# Side-chain edits in a minibinder against a bacterial 8-oxo-dGTP diphosphatase

## The starting design

The starting design is an 81-residue helical minibinder, modelled against a bacterial 8-oxo-dGTP diphosphatase. All structures and outcomes below come from computation, and no affinity has been measured.

Target sequence: MKIINVAAAVIFRTAADDTKQIFATQRGYGDWKGWWEFPGGKIEDGETPEQALVREIREELAAQISVMELLDTIEYDYPAFHLSMKCFVCTIASGEPELLEHSNAVWLTRRTLHSVKWLPADELILEKIAQKL

Starting binder sequence: RNLSKNERKFKKLLASLSDKKLKKYLRELFKYGEDAKANGKLDRRKFTRIARRLARKAKSLKEKDAVFEVRYLIFDGPPYQ

Structure prediction before any mutation:
């Protein structure tokens, strides 16, 4: 089975009312059109996971992130490939997220974390994310 | 004579759109990607930059999503690209 190595950004912020939030994005294309995921992408040859993540967020959202600790590595079998996804805690260092490729986005709280239809692999990290919200 | 799977999917995508100028650009993008793949010369980052520039011209979310559907077809579909 083909393995795809991905880095994903769990981008945290604190709103003006002190509510902690994370940034979720929705796909507009392909077999999982309409499903929600953490932004990120494939780790390319010669990159660290952190370098891949900074690059992908700049390319997808026009934003600069600070990559913090690894939250977890999710291993998941999709029908056509195995996903190995390194999920990092991130914050926005500069810029406001702009949806260059995604159909939609939302800042979710602990209470609203499950209000969107998460891709199966991305859903697996939600319990650990909830612990930090 | 026989259309490939990707060519059939692309034609179906175009049929769902009405903007003639966008459809012309999408045909150019698709041909560029298919030719680059055939020559072993597909640069995914360059393709994505071209796709983004085209997507900024889209008048609706549907049209923006169509641009990235073309990229999905050209990249042969992994969901994390």
């Amino acid at each position: 089975m083909k393995i795809i190595n991905v880095a994903a950004a769990v981008i945290f912020r604190t709103a003006a009312d002190d509510t902690k939030q994370i940034f979720a994005t929705q796909r507009g294309y392909g077999d999982w059109k309409g499903w929600w995921e953490f932004p990120g992408g494939k780790i390319e040859d010669g990159e660290t996971p952190e370098q891949a993540l900074v690059r992908e967020i700049r390319e997808e959202l026009a934003a600069q992130i600070s990559v913090m600790e690894l939250l977890d590595t999710i291993e998941y079998d999709y029908p056509a490939f195995h996903l190995s996804m390194k999920c990092f805690v991130c914050t926005i260092a500069s810029g406001e997220p702009e949806l260059l490729e995604h159909s939609n986005a939302v800042w979710l709280t602990r209470r609203t974390l499950h209000s969107v239809k998460w891709l199966p692999a991305d859903e697996l990290i939600l319990e650990k994310i909830a612990q930090k919200l | 004579r026989n259309l490939s799977k990707n060519e059939r999917k692309f034609k179906k995508l175009l049929a769902s759109l009405s903007d003639k100028k966008l459809k012309k650009y999408l045909r150019e993008l698709f041909k560029y990607g298919e030719d680059a793949k055939a020559n072993g010369k597909l640069d995914r980052r360059k393709f994505t930059r071209i796709a983004r520039r085209l997507a900024r011209k889209a008048k609706s979310l549907k049209e923006k999503d169509a641009v990235f559907e073309v990229r999905y077809l050209i990249f042969d579909g992994p969901p994390y690209q």

Binder helix 4 lies along target loop residues G28–D31 and the stretch from L99 to S103. From helix 3, binder R45 and R52 reach target glutamates. In the binder's C-terminal loop, P79 and Y80 rest on target V6, F81 and L83.

Edits always refer to the binder. Each mutant is made from, and compared with, the working design, meaning the best one so far.

## R45Q, F68Y and Q81Y

Binder R45 forms a salt bridge with target E47 but lies against the like-charged target R55. Binder F68, in helix 4, packs on target Y29, L100 and E101, while the terminal Q81 grazes target Y29 and K42.

The mutant is predicted to be deleterious. Q45 loses the salt bridge, Y68 adds a hydrogen bond to the target L100 backbone, and Y81 only brushes the target. The lost charge pair may contribute, but the edits cannot be separated here.

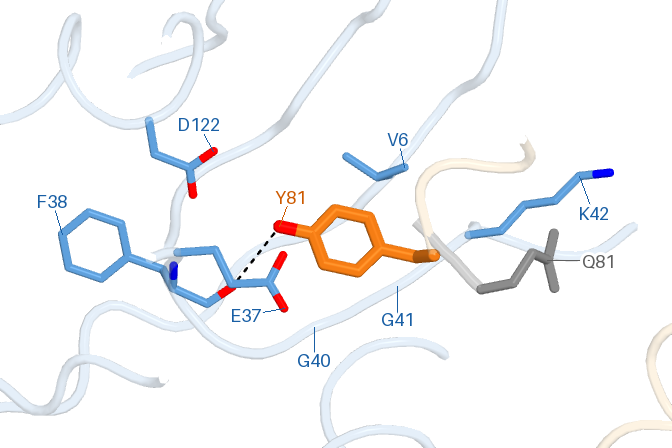
Q81Y is shown with target V6, E37, K42 and D122, with the old side chain gray, the new one orange and target residues blue. The close-ups each come from a single predicted structure, whose polar contacts are dashed; the text follows the consensus of the predictions, so the two can differ.

## R52Q, Y80W and Q81M

Binder R52 packs on target E59, hydrogen-bonds to its backbone and pairs with target E101. Binder Y80 touches target V6 and L83 and hydrogen-bonds to D122, whereas binder Q81 contributes little contact.

Predicted affinity falls sharply, and the binder cannot be placed reliably. Removing a positive charge between glutamates and enlarging a packed ring are both plausible causes.

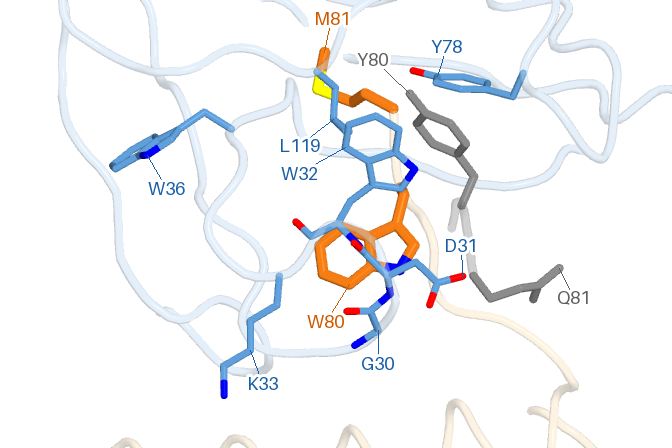
Y80W and Q81M are overlaid on the earlier pose, with target D31, W32, Y78 and L119.

## R45H, R52M and Y80F

These edits replace the helix 3 arginines that pair with target E47 and E101, and remove the binder hydroxyl that reaches target D122.

The combination is predicted to be strongly deleterious, leaving the binding mode uncertain. Histidine is mostly uncharged and methionine is nonpolar, so the helix probably complements the acidic surface less well.

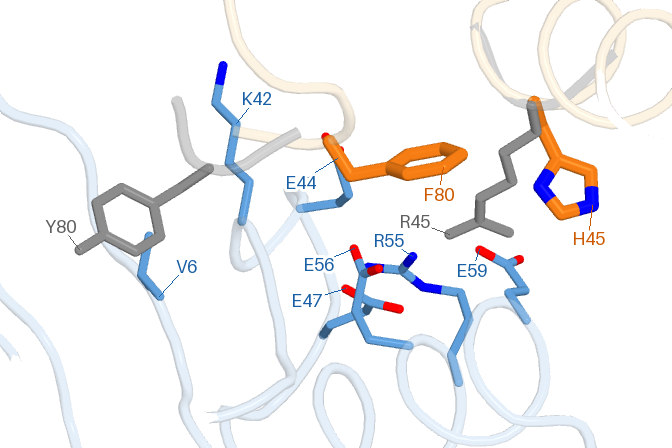
Y80F and R45H are overlaid on the earlier pose, with target V6, K42, E47 and R55.

## R52M, K64L and E69L

Binder R52 bridges target E59 and E101. In helix 4, binder K64 hydrogen-bonds to the backbones of target L99 and H102, and binder E69 to that of target G30.

Predicted affinity drops steeply, with no dependable pose. None of the new side chains can make these hydrogen bonds, which may leave polar target groups covered but unpaired.

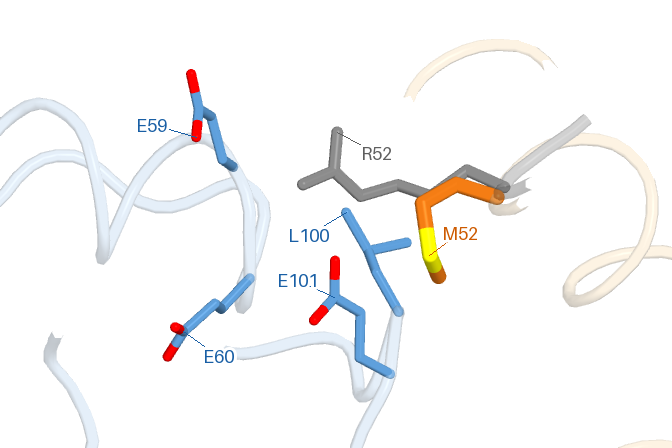
R52M is overlaid on the earlier pose, with target E59, E60 and E101.

## D65E

Binder D65, in helix 4, packs on target G28 and hydrogen-bonds to target S103. The edit lengthens it by one methylene.

This is predicted to be beneficial. E65 keeps those contacts and adds a salt bridge with target K33, suggesting that the extra reach lets the carboxylate serve both polar partners. Binder Y80 also gains contact with target Y78. D65E is carried forward.

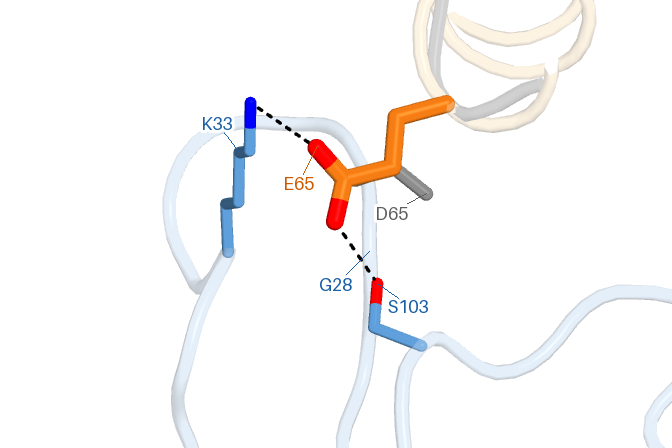
D65E is shown with target G28, K33 and S103.

## R45D, K64R and E69L

In the working design, binder R45 pairs with target E59 near R55. Binder K64 and E69 bond to the target backbone at L99 and H102, and at G30, respectively.

The mutant is predicted to be strongly deleterious, and its placement is unresolved. Aspartate could be repelled by the target's glutamates, and leucine cannot supply the G30 bond, but neither effect is isolated.

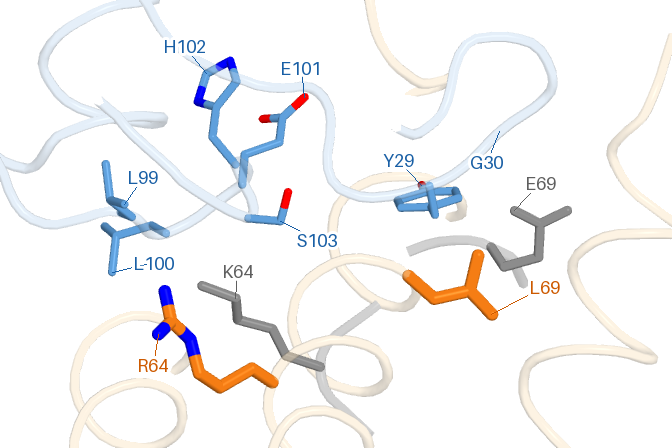
K64R and E69L are shown with target Y29, G30, L99 and H102.

## K64R, E65D and E69M

All these edits lie in helix 4. Binder K64 holds the target L99 and H102 backbones, binder E65 links target K33 and S103, and binder E69 bonds to target G30.

Predicted affinity falls by a wide margin. R64 preserves the backbone bonds, but D65 retains only its packing on target G28, and M69 packs on target Y29 and G30 without hydrogen bonding. The polar losses at binder positions 65 and 69 are the likelier causes.

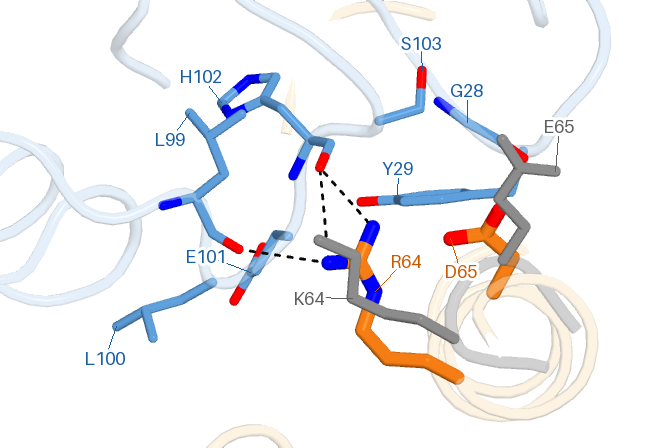
K64R and E65D are shown with target G28, L99, H102 and S103.

## L61Q, F68I and R71I

Along helix 4, binder L61 rests on target S103, binder F68 on target Y29 and E101, and binder R71 forms a salt bridge with that same glutamate.

The edits are predicted to be highly deleterious, and no trustworthy complex emerges. Losing an aromatic face and a charge pair together may undo the fit around target E101. Isoleucine also favors helices less than arginine does.

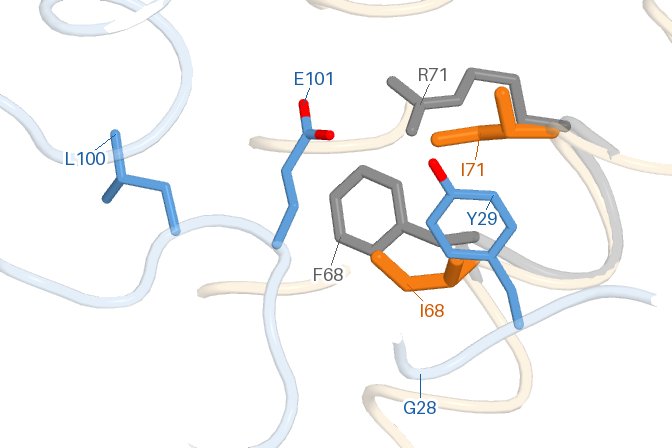
F68I and R71I are overlaid on the earlier pose, with target Y29, L100 and E101.

## R52N

This edit puts a short, neutral amide in place of the binder arginine that spans target E59 and E101.

Predicted affinity falls sharply, and the model no longer settles on a pose. Because the edit stands alone, it identifies R52 as important. Glutamine and methionine also appear here in strongly deleterious mutants, consistent with a need for a long, positively charged side chain.

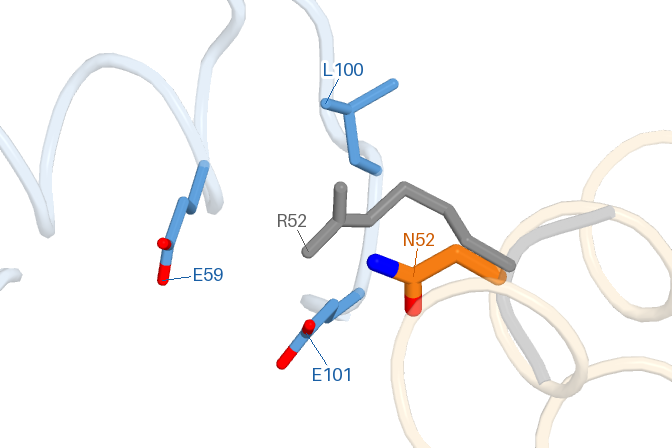
R52N is overlaid on the earlier pose, with target E59, L100 and E101.

## F68L, P79R and Q81L

Binder F68 packs on target Y29 and E101. Binder P79 touches target W32 and F81, and its backbone hydrogen-bonds to target R27. Binder Q81 grazes target K2 and I4.

The result is a large fall in predicted affinity. L68 keeps the same partners and L81 remains peripheral, while R79 trades the proline's contacts for salt bridges with target E56, E60 and E101. Neighboring binder P78 and Y80 also lose contacts, so the loop may have shifted at a cost that the new charge pairs do not repay.

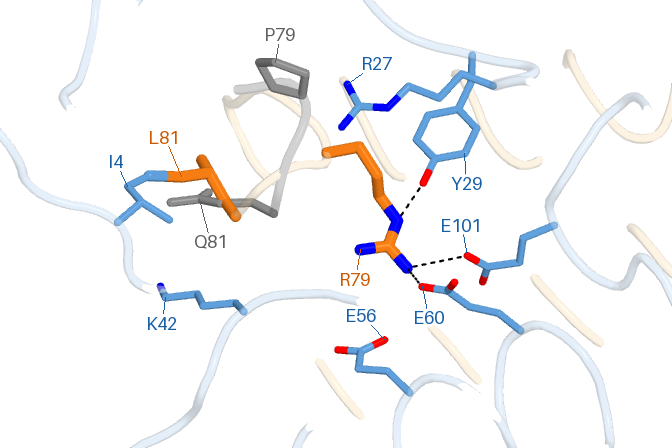
P79R and Q81L are shown with target R27, K42, E56, E60 and E101.

## L61A, Y72G and Y80M

Binder L61 touches target S103, and binder Y72, in helix 4, covers target Y29 and G30 while bonding to D31. Binder Y80 sits among target V6, Y78, F81, L83 and L119, with hydrogen bonds to Y78 and D122.

This mutant is predicted to be severely deleterious and has no well-defined docking position. It probably gives up too much packing, and glycine may also loosen the helix.

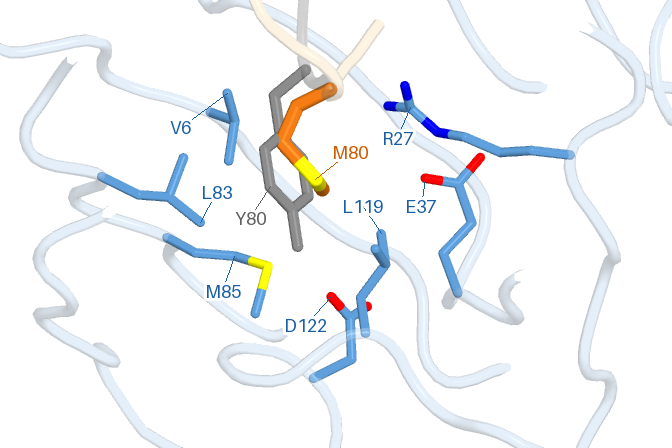
Y80M is shown with target V6, L83, L119 and D122.

## F68Y

This edit adds a hydroxyl to the binder ring lying on target Y29 and E101.

Predicted affinity falls, even though Y68 retains that packing, touches target L100 and hydrogen-bonds to its backbone. The contacts do not explain the loss, although burying a hydroxyl might cost more than the bond returns. The edit may also have contributed to the first mutant's outcome.

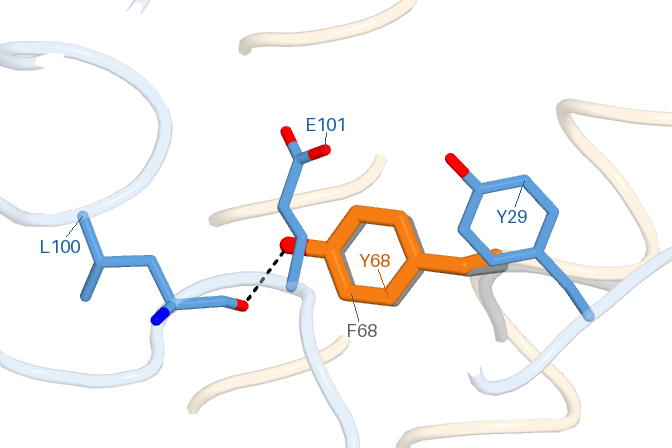
F68Y is shown with target Y29, L100 and E101.

## K64R, I74A and P78D

Binder K64 bonds to the target L99 and H102 backbones, and binder I74, in helix 4, has no consistent target partner. Binder P78, in the terminal loop, packs on target I4 and F81.

Together the edits are predicted to be beneficial. R64 keeps the H102 bond, A74 stays out of contact, and D78 forms a salt bridge with target K42. Binder Y80 leaves target Y78 and gains packing on I4 and K42. The new charge pair is a plausible source of the gain, though it is not isolated. All three edits enter the working design.

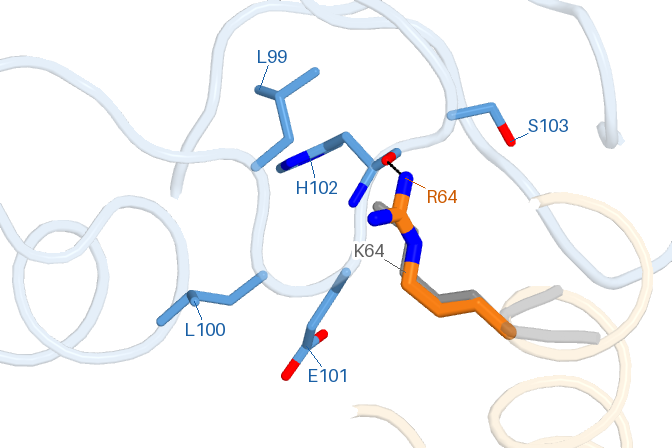
K64R is shown with target L99, E101, H102 and S103.

## R45L, Y72W and Y80W

Binder R45 now pairs with target E44, and binder Y72 packs on target Y29 and G30 while bonding to the side chain and backbone of D31. Binder Y80 lies among target I4, V6, K42, F81 and L83.

Predicted affinity declines steeply. L45 loses touch with the target, and W72 packs on the same loop without the D31 hydrogen bonds, while W80 remains well surrounded. Larger rings apparently do not make up for the missing polar contacts.

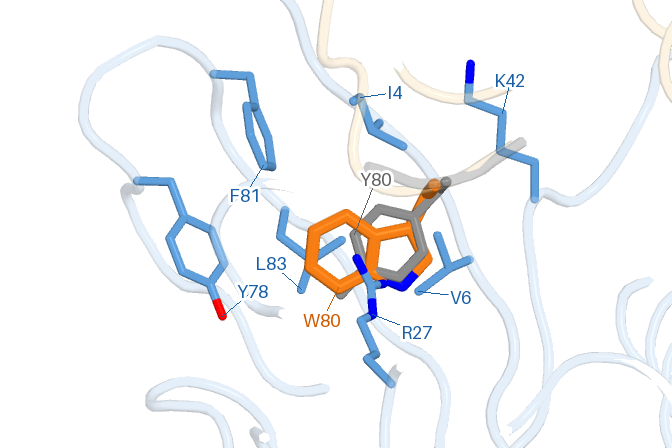
Y80W is shown with target I4, V6, K42, F81 and L83.

## F75N

Binder F75, in helix 4, makes no lasting contact with the target.

The edit is predicted to be neutral. N75 is likewise out of contact, which probably explains the tolerance, although the polar contacts of binder R52 and R71 shift. The working design keeps F75.

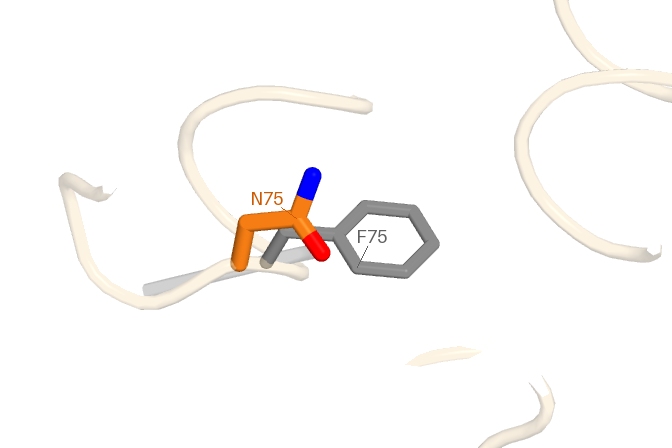
F75N is shown with no target residue near enough to draw.

## L22M, Y25R and R44S

Binder L22 and Y25 lie in helix 2, without steady target partners. Binder R44, in helix 3, pairs with target E44 and E56 but also approaches target R55.

Predicted affinity is essentially unchanged, and the edits are not retained. None of the new residues engages the target. Serine removes attraction and repulsion together, and these may roughly cancel.

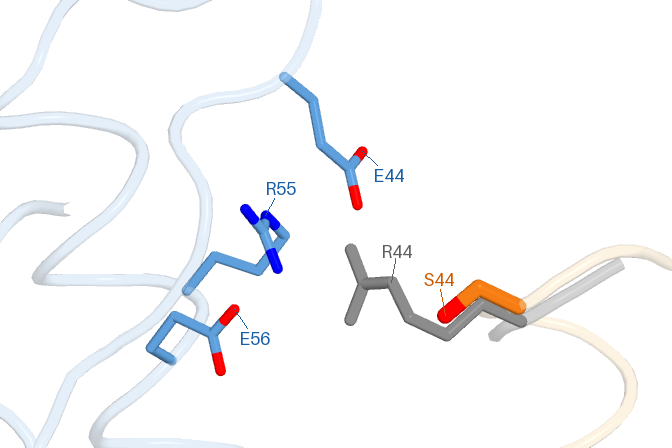
R44S is shown with target E44, R55 and E56.

## E65D

This edit shortens the binder glutamate that packs on target G28 and links target K33 and S103.

The reversion is predicted to be strongly deleterious. D65 keeps the packing but loses both polar partners. Aspartate reaches S103 in the starting design, but it pairs with K33 in none of the modelled complexes, which supports the inference that length matters here.

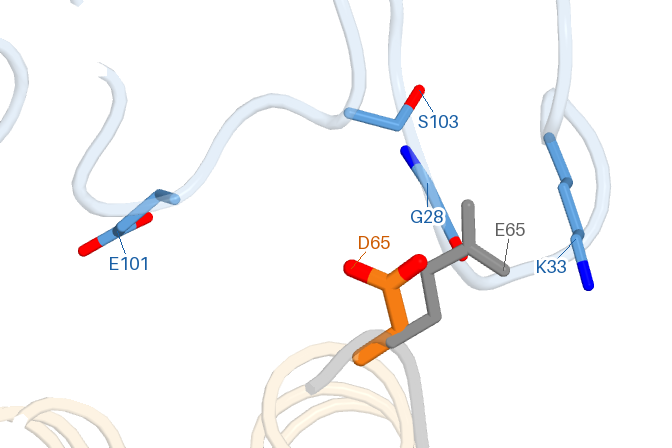
E65D is shown with target G28, K33 and S103.

## S4T, L22M and D78E

Binder S4, in the N-terminal loop, and L22, in helix 2, have no steady contact with the target. Binder D78 pairs with target K42.

Predicted affinity rises. T4 and M22 remain off the interface, while E78 pairs with both target K2 and K42. Binder P79 gains packing on target I4, and the binder Q81 backbone bonds to that of target K42. Glutamate's longer reach is a likely explanation, although the accompanying edits cannot be excluded. All three are carried forward.

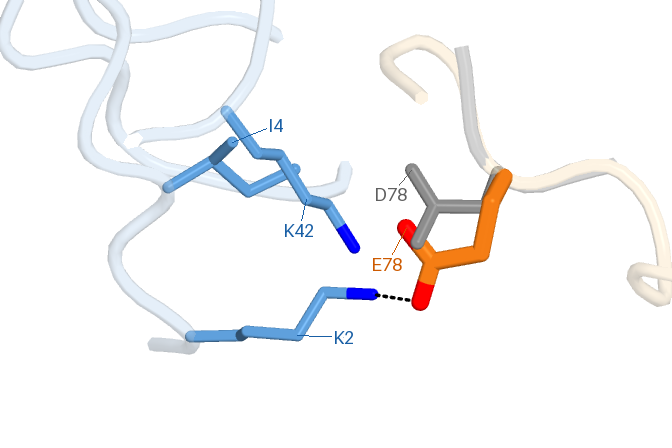
D78E is shown with target K2, I4 and K42.

## The resulting design

The best design overall carries S4T, L22M, K64R, D65E, I74A and P78E relative to the start. Its predicted affinity is much higher, and its interface is modelled with confidence.

Final binder sequence: RNLTKNERKFKKLLASLSDKKMKKYLRELFKYGEDAKANGKLDRRKFTRIARRLARKAKSLKEREAVFEVRYLAFDGEPYQ

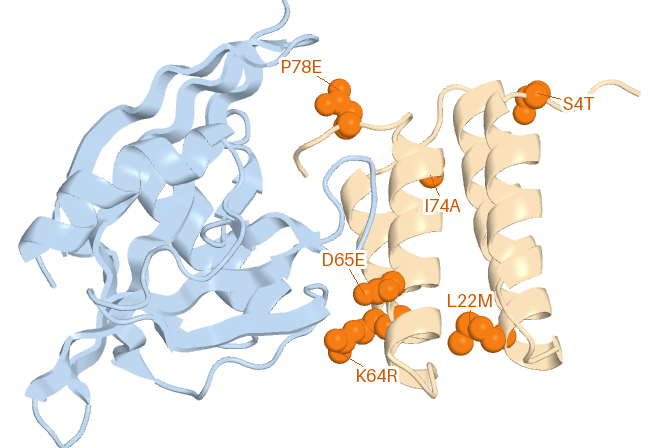
The final complex is shown with the target pale blue, the binder pale orange and side chains that differ from the start as orange spheres.

## What the predictions favor

The clearest preferences come from single edits. Binder position 52 favors arginine between target E59 and E101, position 65 favors glutamate over aspartate for reaching target K33 and S103, and position 68 favors phenylalanine over tyrosine against target Y29 and E101.

Combined edits give less certain support to the rest. They favor an acid at binder position 78, preferably glutamate, facing target K2 and K42. They also favor keeping binder P79 and Y80 on the patch formed by target I4, V6, F81 and L83, binder E69 and Y72 bonded to target G30 and D31, and binder L61 against target S103. Binder R45 and R71 supply charge for target glutamates, and position 64 accepts lysine or arginine as a donor to the target backbone. Binder positions 22, 25, 44 and 75 appear tolerant of the substitutions tried.

The predictions argue against shortening side chains that span polar partners, replacing hydrogen-bonding residues with nonpolar ones, and assuming that a larger ring or an added bond will help. This target appears to want long charged side chains that reach its charges, set around closely fitted aromatic rings.